Researcher: How does a small protein grip a surface where exposed aromatic rings lie beside charged side chains? The target is a bacterial lipid/polyisoprenoid-binding YceI-like domain-containing protein.

Target sequence: MKKLIFILFLQSLYAQSLVQFDLSKSFISYDGKHPAHNWTGVSKDIQGTFEMNKQDLTQSKVDLYVPVFSFDSKNANRDSNMLDVVEEYYYPFVRFTSSKIIKTESGFDVTGVLSFHGITKEFTVPVNLKEDNETIIVTSNFSIMLTDFKIKRPALLTIKIRNQVDLKVYLVGSINIKK

Starting minibinder: MEKFDILLGINEFFRKIEKMPNPALKAFKYAKKQGLTEEEFLKYFSKRLERNGMLEEFLKEIKK

Predicted structure:
């Protein structure tokens, strides 16, 4: 009797469900552009936590980080140069920590702080969430400006790469509260 | 201590001792003290070791 009541009480205290990421199906990508060529870097290594509140998704918490070295553009020289440009040696991760989630007509607006290249800036990003049984799919598309993060934009043929970098997040996970 | 903060601390330590003898082994020993497994250390730092030309010697050292 007491153990059953205690279990029910603990379940009430922990309304948050920790989403388990499926990294084989998840990714974050960036699009880089230059008049001479375009490229996409993809990382499948989204780390951190997504504490999902199923009763009220706006009370959920997200704290994600991605190793900068994990982005793969399918060009080893470009990827190595990217590590030098963003000073991965000093700043090995991109991190996003949510502070506020607001429901919108088409999904959610997630406000938080983005840390990149030792610079922290507040961002509000649009997020769509789909839930099918225990499977969660979270998507977001947003942009950053490299100069906002004090990135020394490399030049090719005397023309710097585009300042705007477009990002896509596709996060697949599951919620499974063990009995 | 969160895993993220631990990893940042190991990265900072590695930078500070990079010019010392056996920096990869020193960083590995420090990482273990912070709670990382060998597998985790290799996951987060092997690319750095490879770029610095330290990976092959480091792997030989930890086999001992």
């Amino acid at each position: 009797m007491k153990k059953l009541i205690f279990i029910l009480f603990l379940q009430s205290l922990y309304a948050q469900s920790l989403v388990q990421f499926d990294l084989s199906k998840s990714f974050i990508s960036y699009d880089g552009k230059h008049p001479a060529h375009n490229w996409t870097g993809v990382s499948k290594d989204i780390q951190g936590t997504f504490e999902m509140n199923k009763q009220d998704l706006t009370q959920s918490k997200v704290d994600l980080y991605v190793p900068v070295f994990s982005f793969d553009s399918k060009n080893a020289n470009r990827d190595s140069n990217m590590l030098d440009v963003v000073e991965e040696y000093y700043y090995p991760f991109v991190r996003f920590t949510s502070s506020k989630i607001i429901k919108t007509e088409s999904g959610f607006d997630v406000t938080g702080v983005l840390s990149f290249h030792g610079i922290t800036k507040e961002f509000t990003v649009p997020v769509n969430l789909k839930e099918d049984n225990e499977t969660i799919i979270v998507t977001s598309n947003f942009s950053i400006m490299l100069t906002d993060f004090k990135i020394k934009r490399p030049a090719l043929l005397t023309i710097k790469i585009r300042n705007q970098v477009d990002l896509k997040v596709y996060l697949v996970g599951s919620i499974n509260i063990k009995k | 201590m969160e895993k993220f903060d631990i990893l940042l601390g190991i990265n900072e330590f590695f930078r500070k001792i990079e010019k010392m003898p056996n920096p990869a082994l020193k960083a590995f020993k420090y990482a273990k003290k912070q709670g990382l497994t060998e597998e985790e250390f290799l996951k987060y730092f092997s690319k750095r070791l490879e770029r610095n030309g330290m990976l092959e010697e480091f792997l030989k050292e930890i086999k001992k």

Modeller: It must cover the rings while giving nearby charges polar partners. The binder's first and third helices face target aromatics Y65, F69, Y89 and F93, flanked by D84, E88 and R95. Nothing here is measured: a model predicts every structure and effect on binding.

Researcher: Take N11D with R48M. Binder N11 hydrogen-bonds to the target's Y89 backbone and touches P92, while binder R48 pairs with E88 and lies against Y89.

Modeller: Predicted affinity falls sharply, and no reliable pose emerges. Removing a positive charge and adding a negative one may suit this acidic neighbourhood poorly, but neither mutation can be singled out.

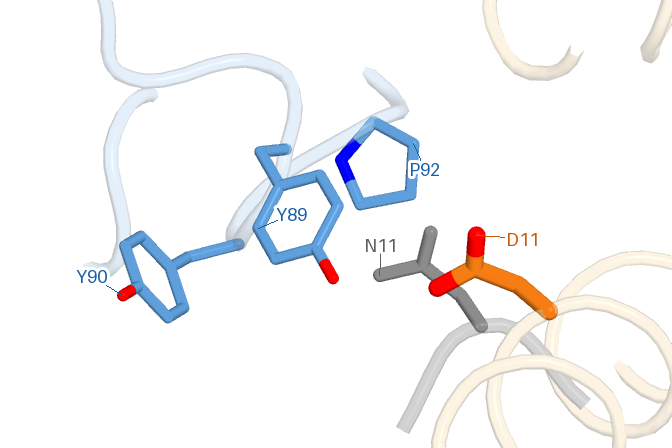
N11D near target Y89, Y90 and P92, with the old side chain gray, the new one orange and target residues blue. Here and below, any dashes link polar atoms that lie close in one sampled model; the text follows the consensus of the predictions, so the two can differ.

Researcher: What about F4I? The binder's phenylalanine rests against target Y65, F93 and R95.

Modeller: A predicted gain, so this design becomes the parent. Isoleucine keeps the same partners, and binder D5 gains a salt bridge to R95. That may contribute, though the packing itself offers no clear explanation.

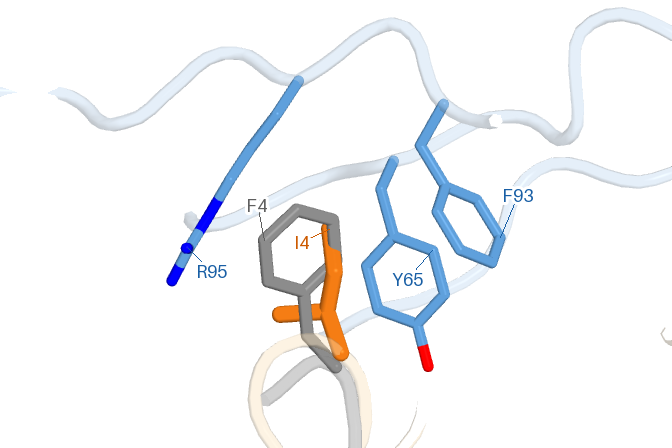
F4I beside target Y65, F93 and R95.

Researcher: And R48G? In this parent, the arginine pairs with target E88, leans on Y89 and hydrogen-bonds to its backbone.

Modeller: The predicted loss is large, with no dependable pose. Glycine probably surrenders those contacts without offering anything in exchange, and it may loosen the helix.

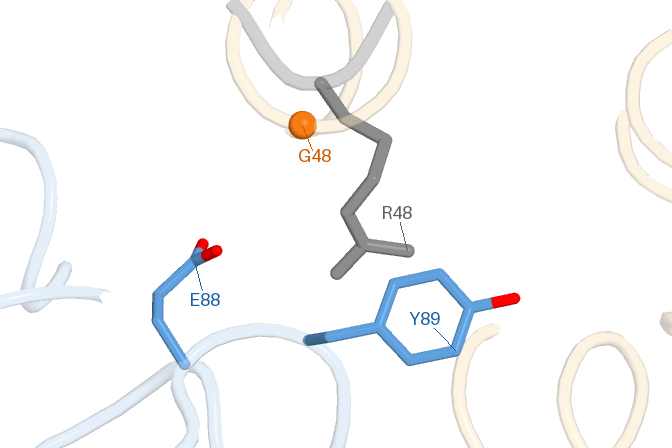
R48G beside target E88 and Y89.

Researcher: K3E reverses the charge of a binder lysine that only grazes target Y65.

Modeller: Predicted affinity falls steeply. The glutamate hydrogen-bonds to Y65, while binder R51 trades its hydrogen bonds to S80 for a salt bridge with E88. These shifts don't clearly explain the drop.

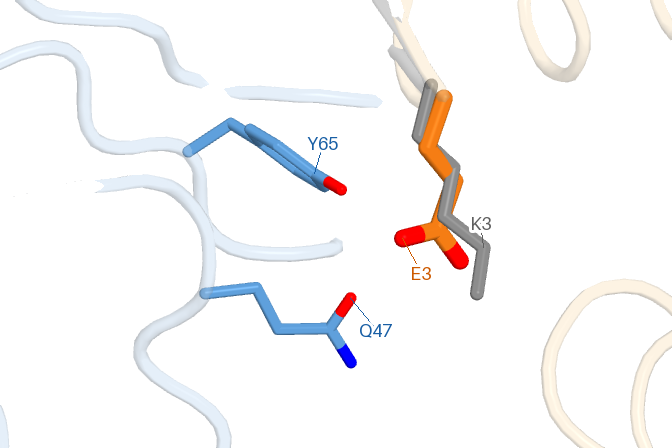
K3E near target Q47 and Y65.

Researcher: How does R51V fare? Binder R51 hydrogen-bonds to target S80, lies along L83 and pairs with D84.

Modeller: It brings a large predicted loss. Valine makes no lasting target contact, presumably lacking both the reach and the charge for this patch.

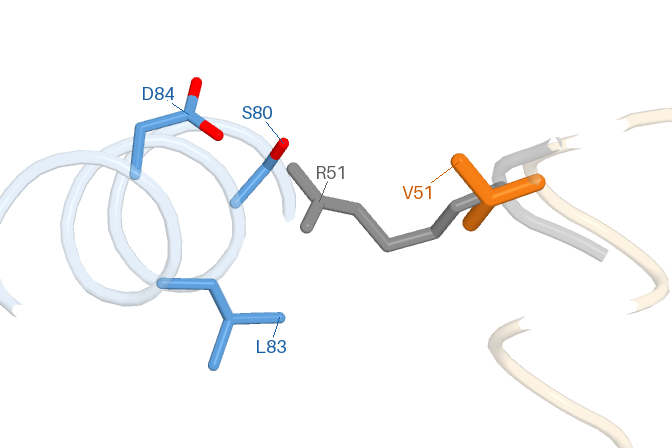
R51V near target S80, L83 and D84.

Researcher: L8P replaces a leucine in the binder's first helix that nestles against target P92 and F93.

Modeller: Predicted affinity falls a long way, and the pose becomes uncertain. Proline lacks a backbone NH, so it may distort this helix as well as remove leucine's packing.

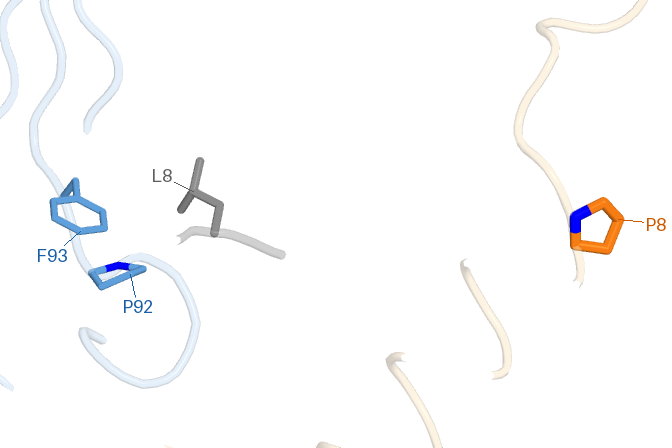
L8P, laid onto the earlier design's pose, near target P92 and F93.

Researcher: Consider E18V with R51M. Binder E18 touches and hydrogen-bonds to target Y89, and R51 engages S80, L83 and D84.

Modeller: The pair gives a heavy predicted loss, without a trustworthy pose. Neither replacement can reproduce the old polar interactions, which is a plausible cause, though their shares are unknown.

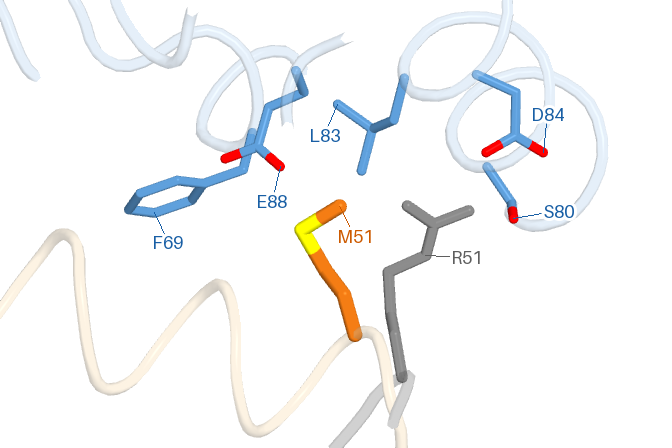
R51M, laid onto the earlier design's pose, near target F69, S80, L83, D84 and E88.

Researcher: What of I4F, D5E and N11S together? Binder I4 contacts Y65, F93 and R95, D5 pairs with R95, and N11 meets Y89 and P92.

Modeller: Predicted affinity falls greatly. F4 keeps its partners, but E5 loses the salt bridge and S11 only brushes Y89 and P92. Binder R15 gains a hydrogen bond to the Y89 backbone, while E18 stops packing against that residue. Several small disruptions may add up.

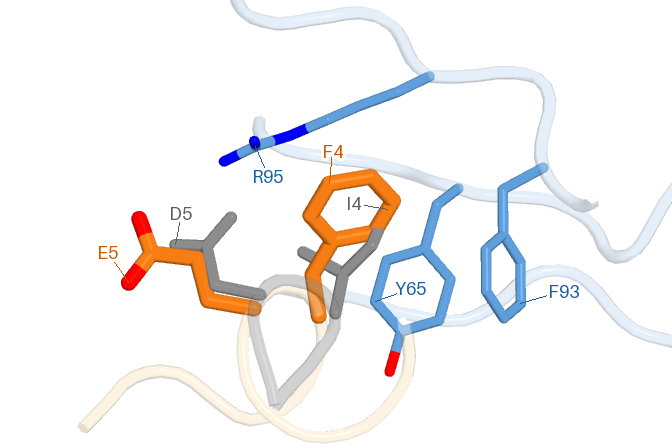
I4F and D5E beside target Y65, F93 and R95.

Researcher: K47P and N52L both alter the binder's third helix. K47 lies against target F69, and N52 has no persistent contact.

Modeller: Predicted affinity rises, and both mutations join F4I in the parent. P47 still meets F69, and L52 remains out of steady contact. Proline's nonpolar ring may suit that aromatic, or the helix may settle differently, but the contacts don't decide it.

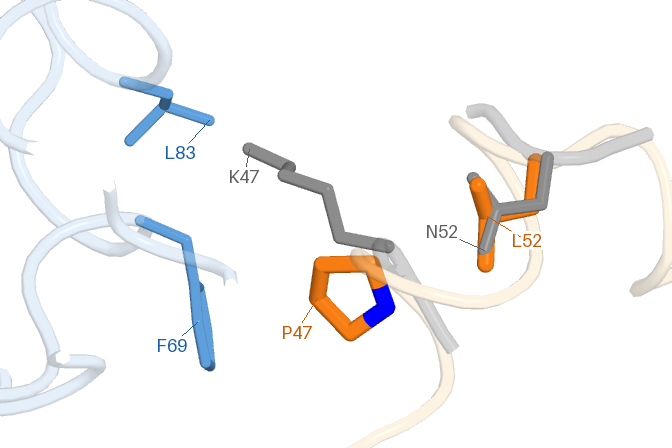
K47P and N52L near target F69 and L83.

Researcher: And I4Y, where isoleucine sits against target Y65, F93 and R95?

Modeller: Predicted affinity is essentially unchanged, so the parent stays. Tyrosine covers the same residues, though binder D5 loses its salt bridge. Evidently that bridge is dispensable with tyrosine here.

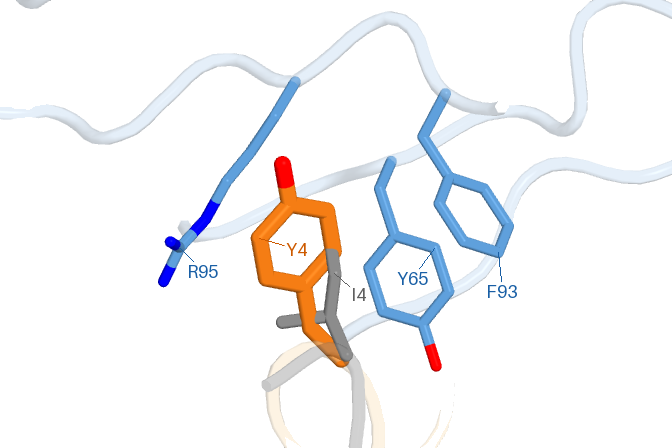
I4Y beside target Y65, F93 and R95.

Researcher: R51Y puts an aromatic in place of the arginine that engages target S80, L83 and D84.

Modeller: The result is a large predicted loss. Tyrosine only skims S80 and D84, and binder E18 loses its packing on Y89. Together with valine, this suggests that the patch needs a long, positive side chain.

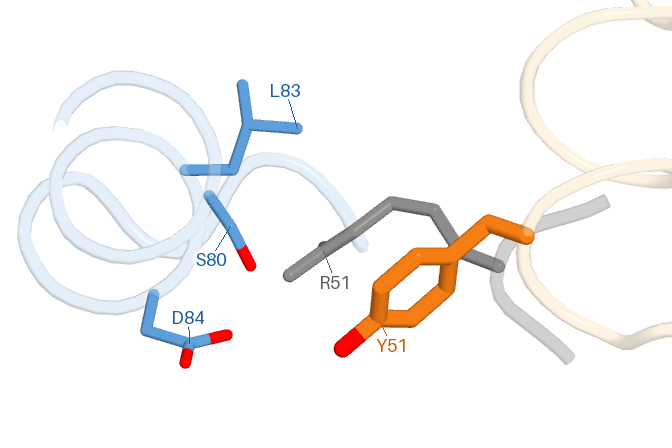
R51Y near target S80, L83 and D84.

Researcher: What happens with K43R and R48A? Binder K43 pairs with target D45, while R48 contacts E88 and Y89, including their backbones.

Modeller: Predicted affinity falls severely, leaving no credible pose. K43R preserves charge, so alanine's inability to replace the R48 contacts is the likelier cause, though it isn't isolated.

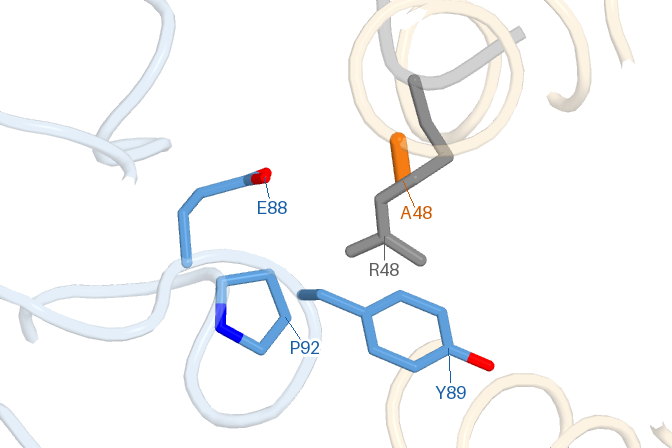
R48A near target E88, Y89 and P92.

Researcher: Take L7M with E18V. Binder L7 touches target F93, and E18 both packs against and hydrogen-bonds to Y89.

Modeller: That carries a large predicted loss. M7 retains F93 and binder Y44 picks up F69, but V18 hardly reaches Y89. The missing hydrogen bond is a suspect, although E18V never appears alone.

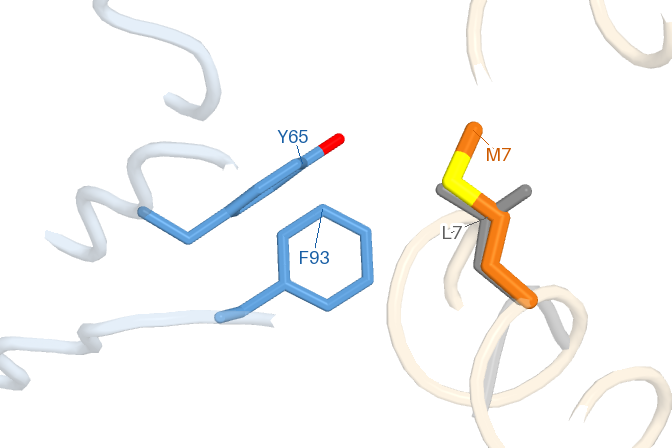
L7M near target Y65 and F93.

Researcher: L8Y enlarges the binder residue lying against target P92 and F93.

Modeller: There is a predicted loss, milder than with proline. Tyrosine keeps both partners, so contacts alone don't explain it. Leucine may simply fit the space better.

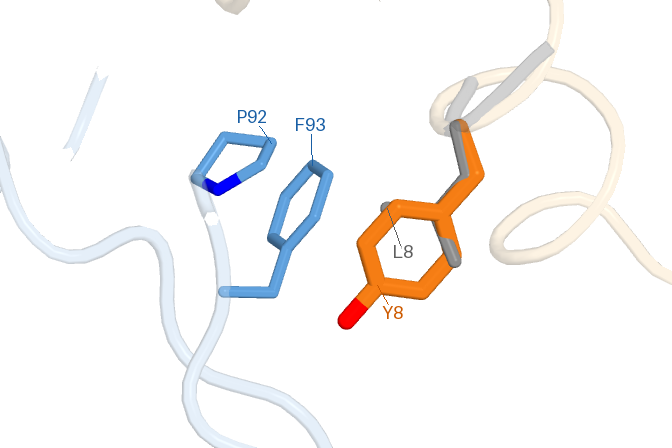
L8Y beside target P92 and F93.

Researcher: How about I4Y, N11H and R48P? Binder I4 meets Y65, F93 and R95, N11 meets Y89 and P92, and R48 holds E88 and Y89.

Modeller: This is a predicted gain, and all three carry forward. Y4 keeps its partners, H11 touches P92, and P48 lies against F69. Binder R15 now hydrogen-bonds to the Y89 backbone and R51 pairs with E88, while D5's salt bridge and E18's packing disappear. Those arginines may take over the duties of N11 and R48, with proline adding packing in exchange. No single mutation can take the credit.

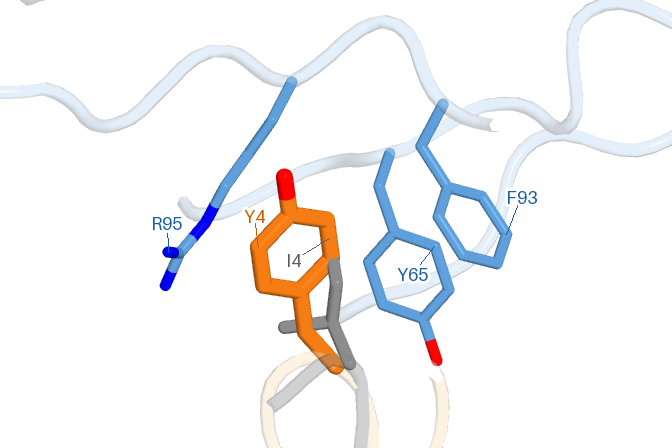
I4Y beside target Y65, F93 and R95.

Researcher: Which design comes out best?

Modeller: That one, carrying F4Y, N11H, K47P, R48P and N52L relative to the start. Its predicted affinity is far higher, and its modelled interface is confident.

Final sequence: MEKYDILLGIHEFFRKIEKMPNPALKAFKYAKKQGLTEEEFLKYFSPPLERLGMLEEFLKEIKK

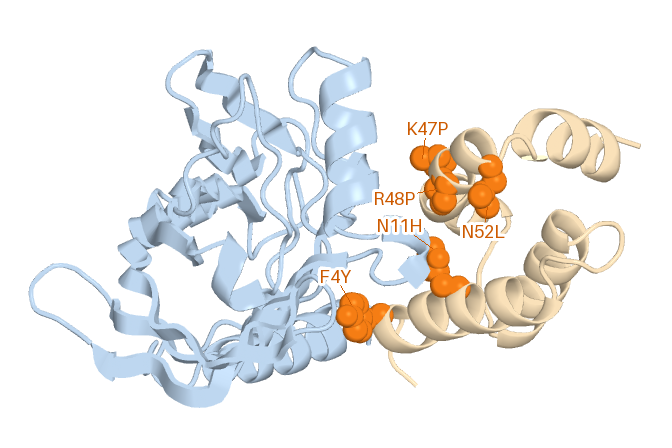
The final complex, with the target pale blue, the binder pale orange and side chains that differ from the start as orange spheres.

Researcher: So what does this target want from a binder?

Modeller: The predictions favor nonpolar cover across target Y65, P92 and F93: isoleucine or tyrosine at binder position 4, and leucine at 8, supported by L7 and Y44. Binder prolines 47 and 48 meet target F69 in the best combination.

Around that packing, they favor arginine at binder 51 for target D84 and E88, with binder R15 and E18 hydrogen-bonding to Y89 and K43 pairing with D45. They disfavor uncharged replacements at 51, proline or tyrosine at 8, glutamate at 3, and removing R48 unless other contacts compensate.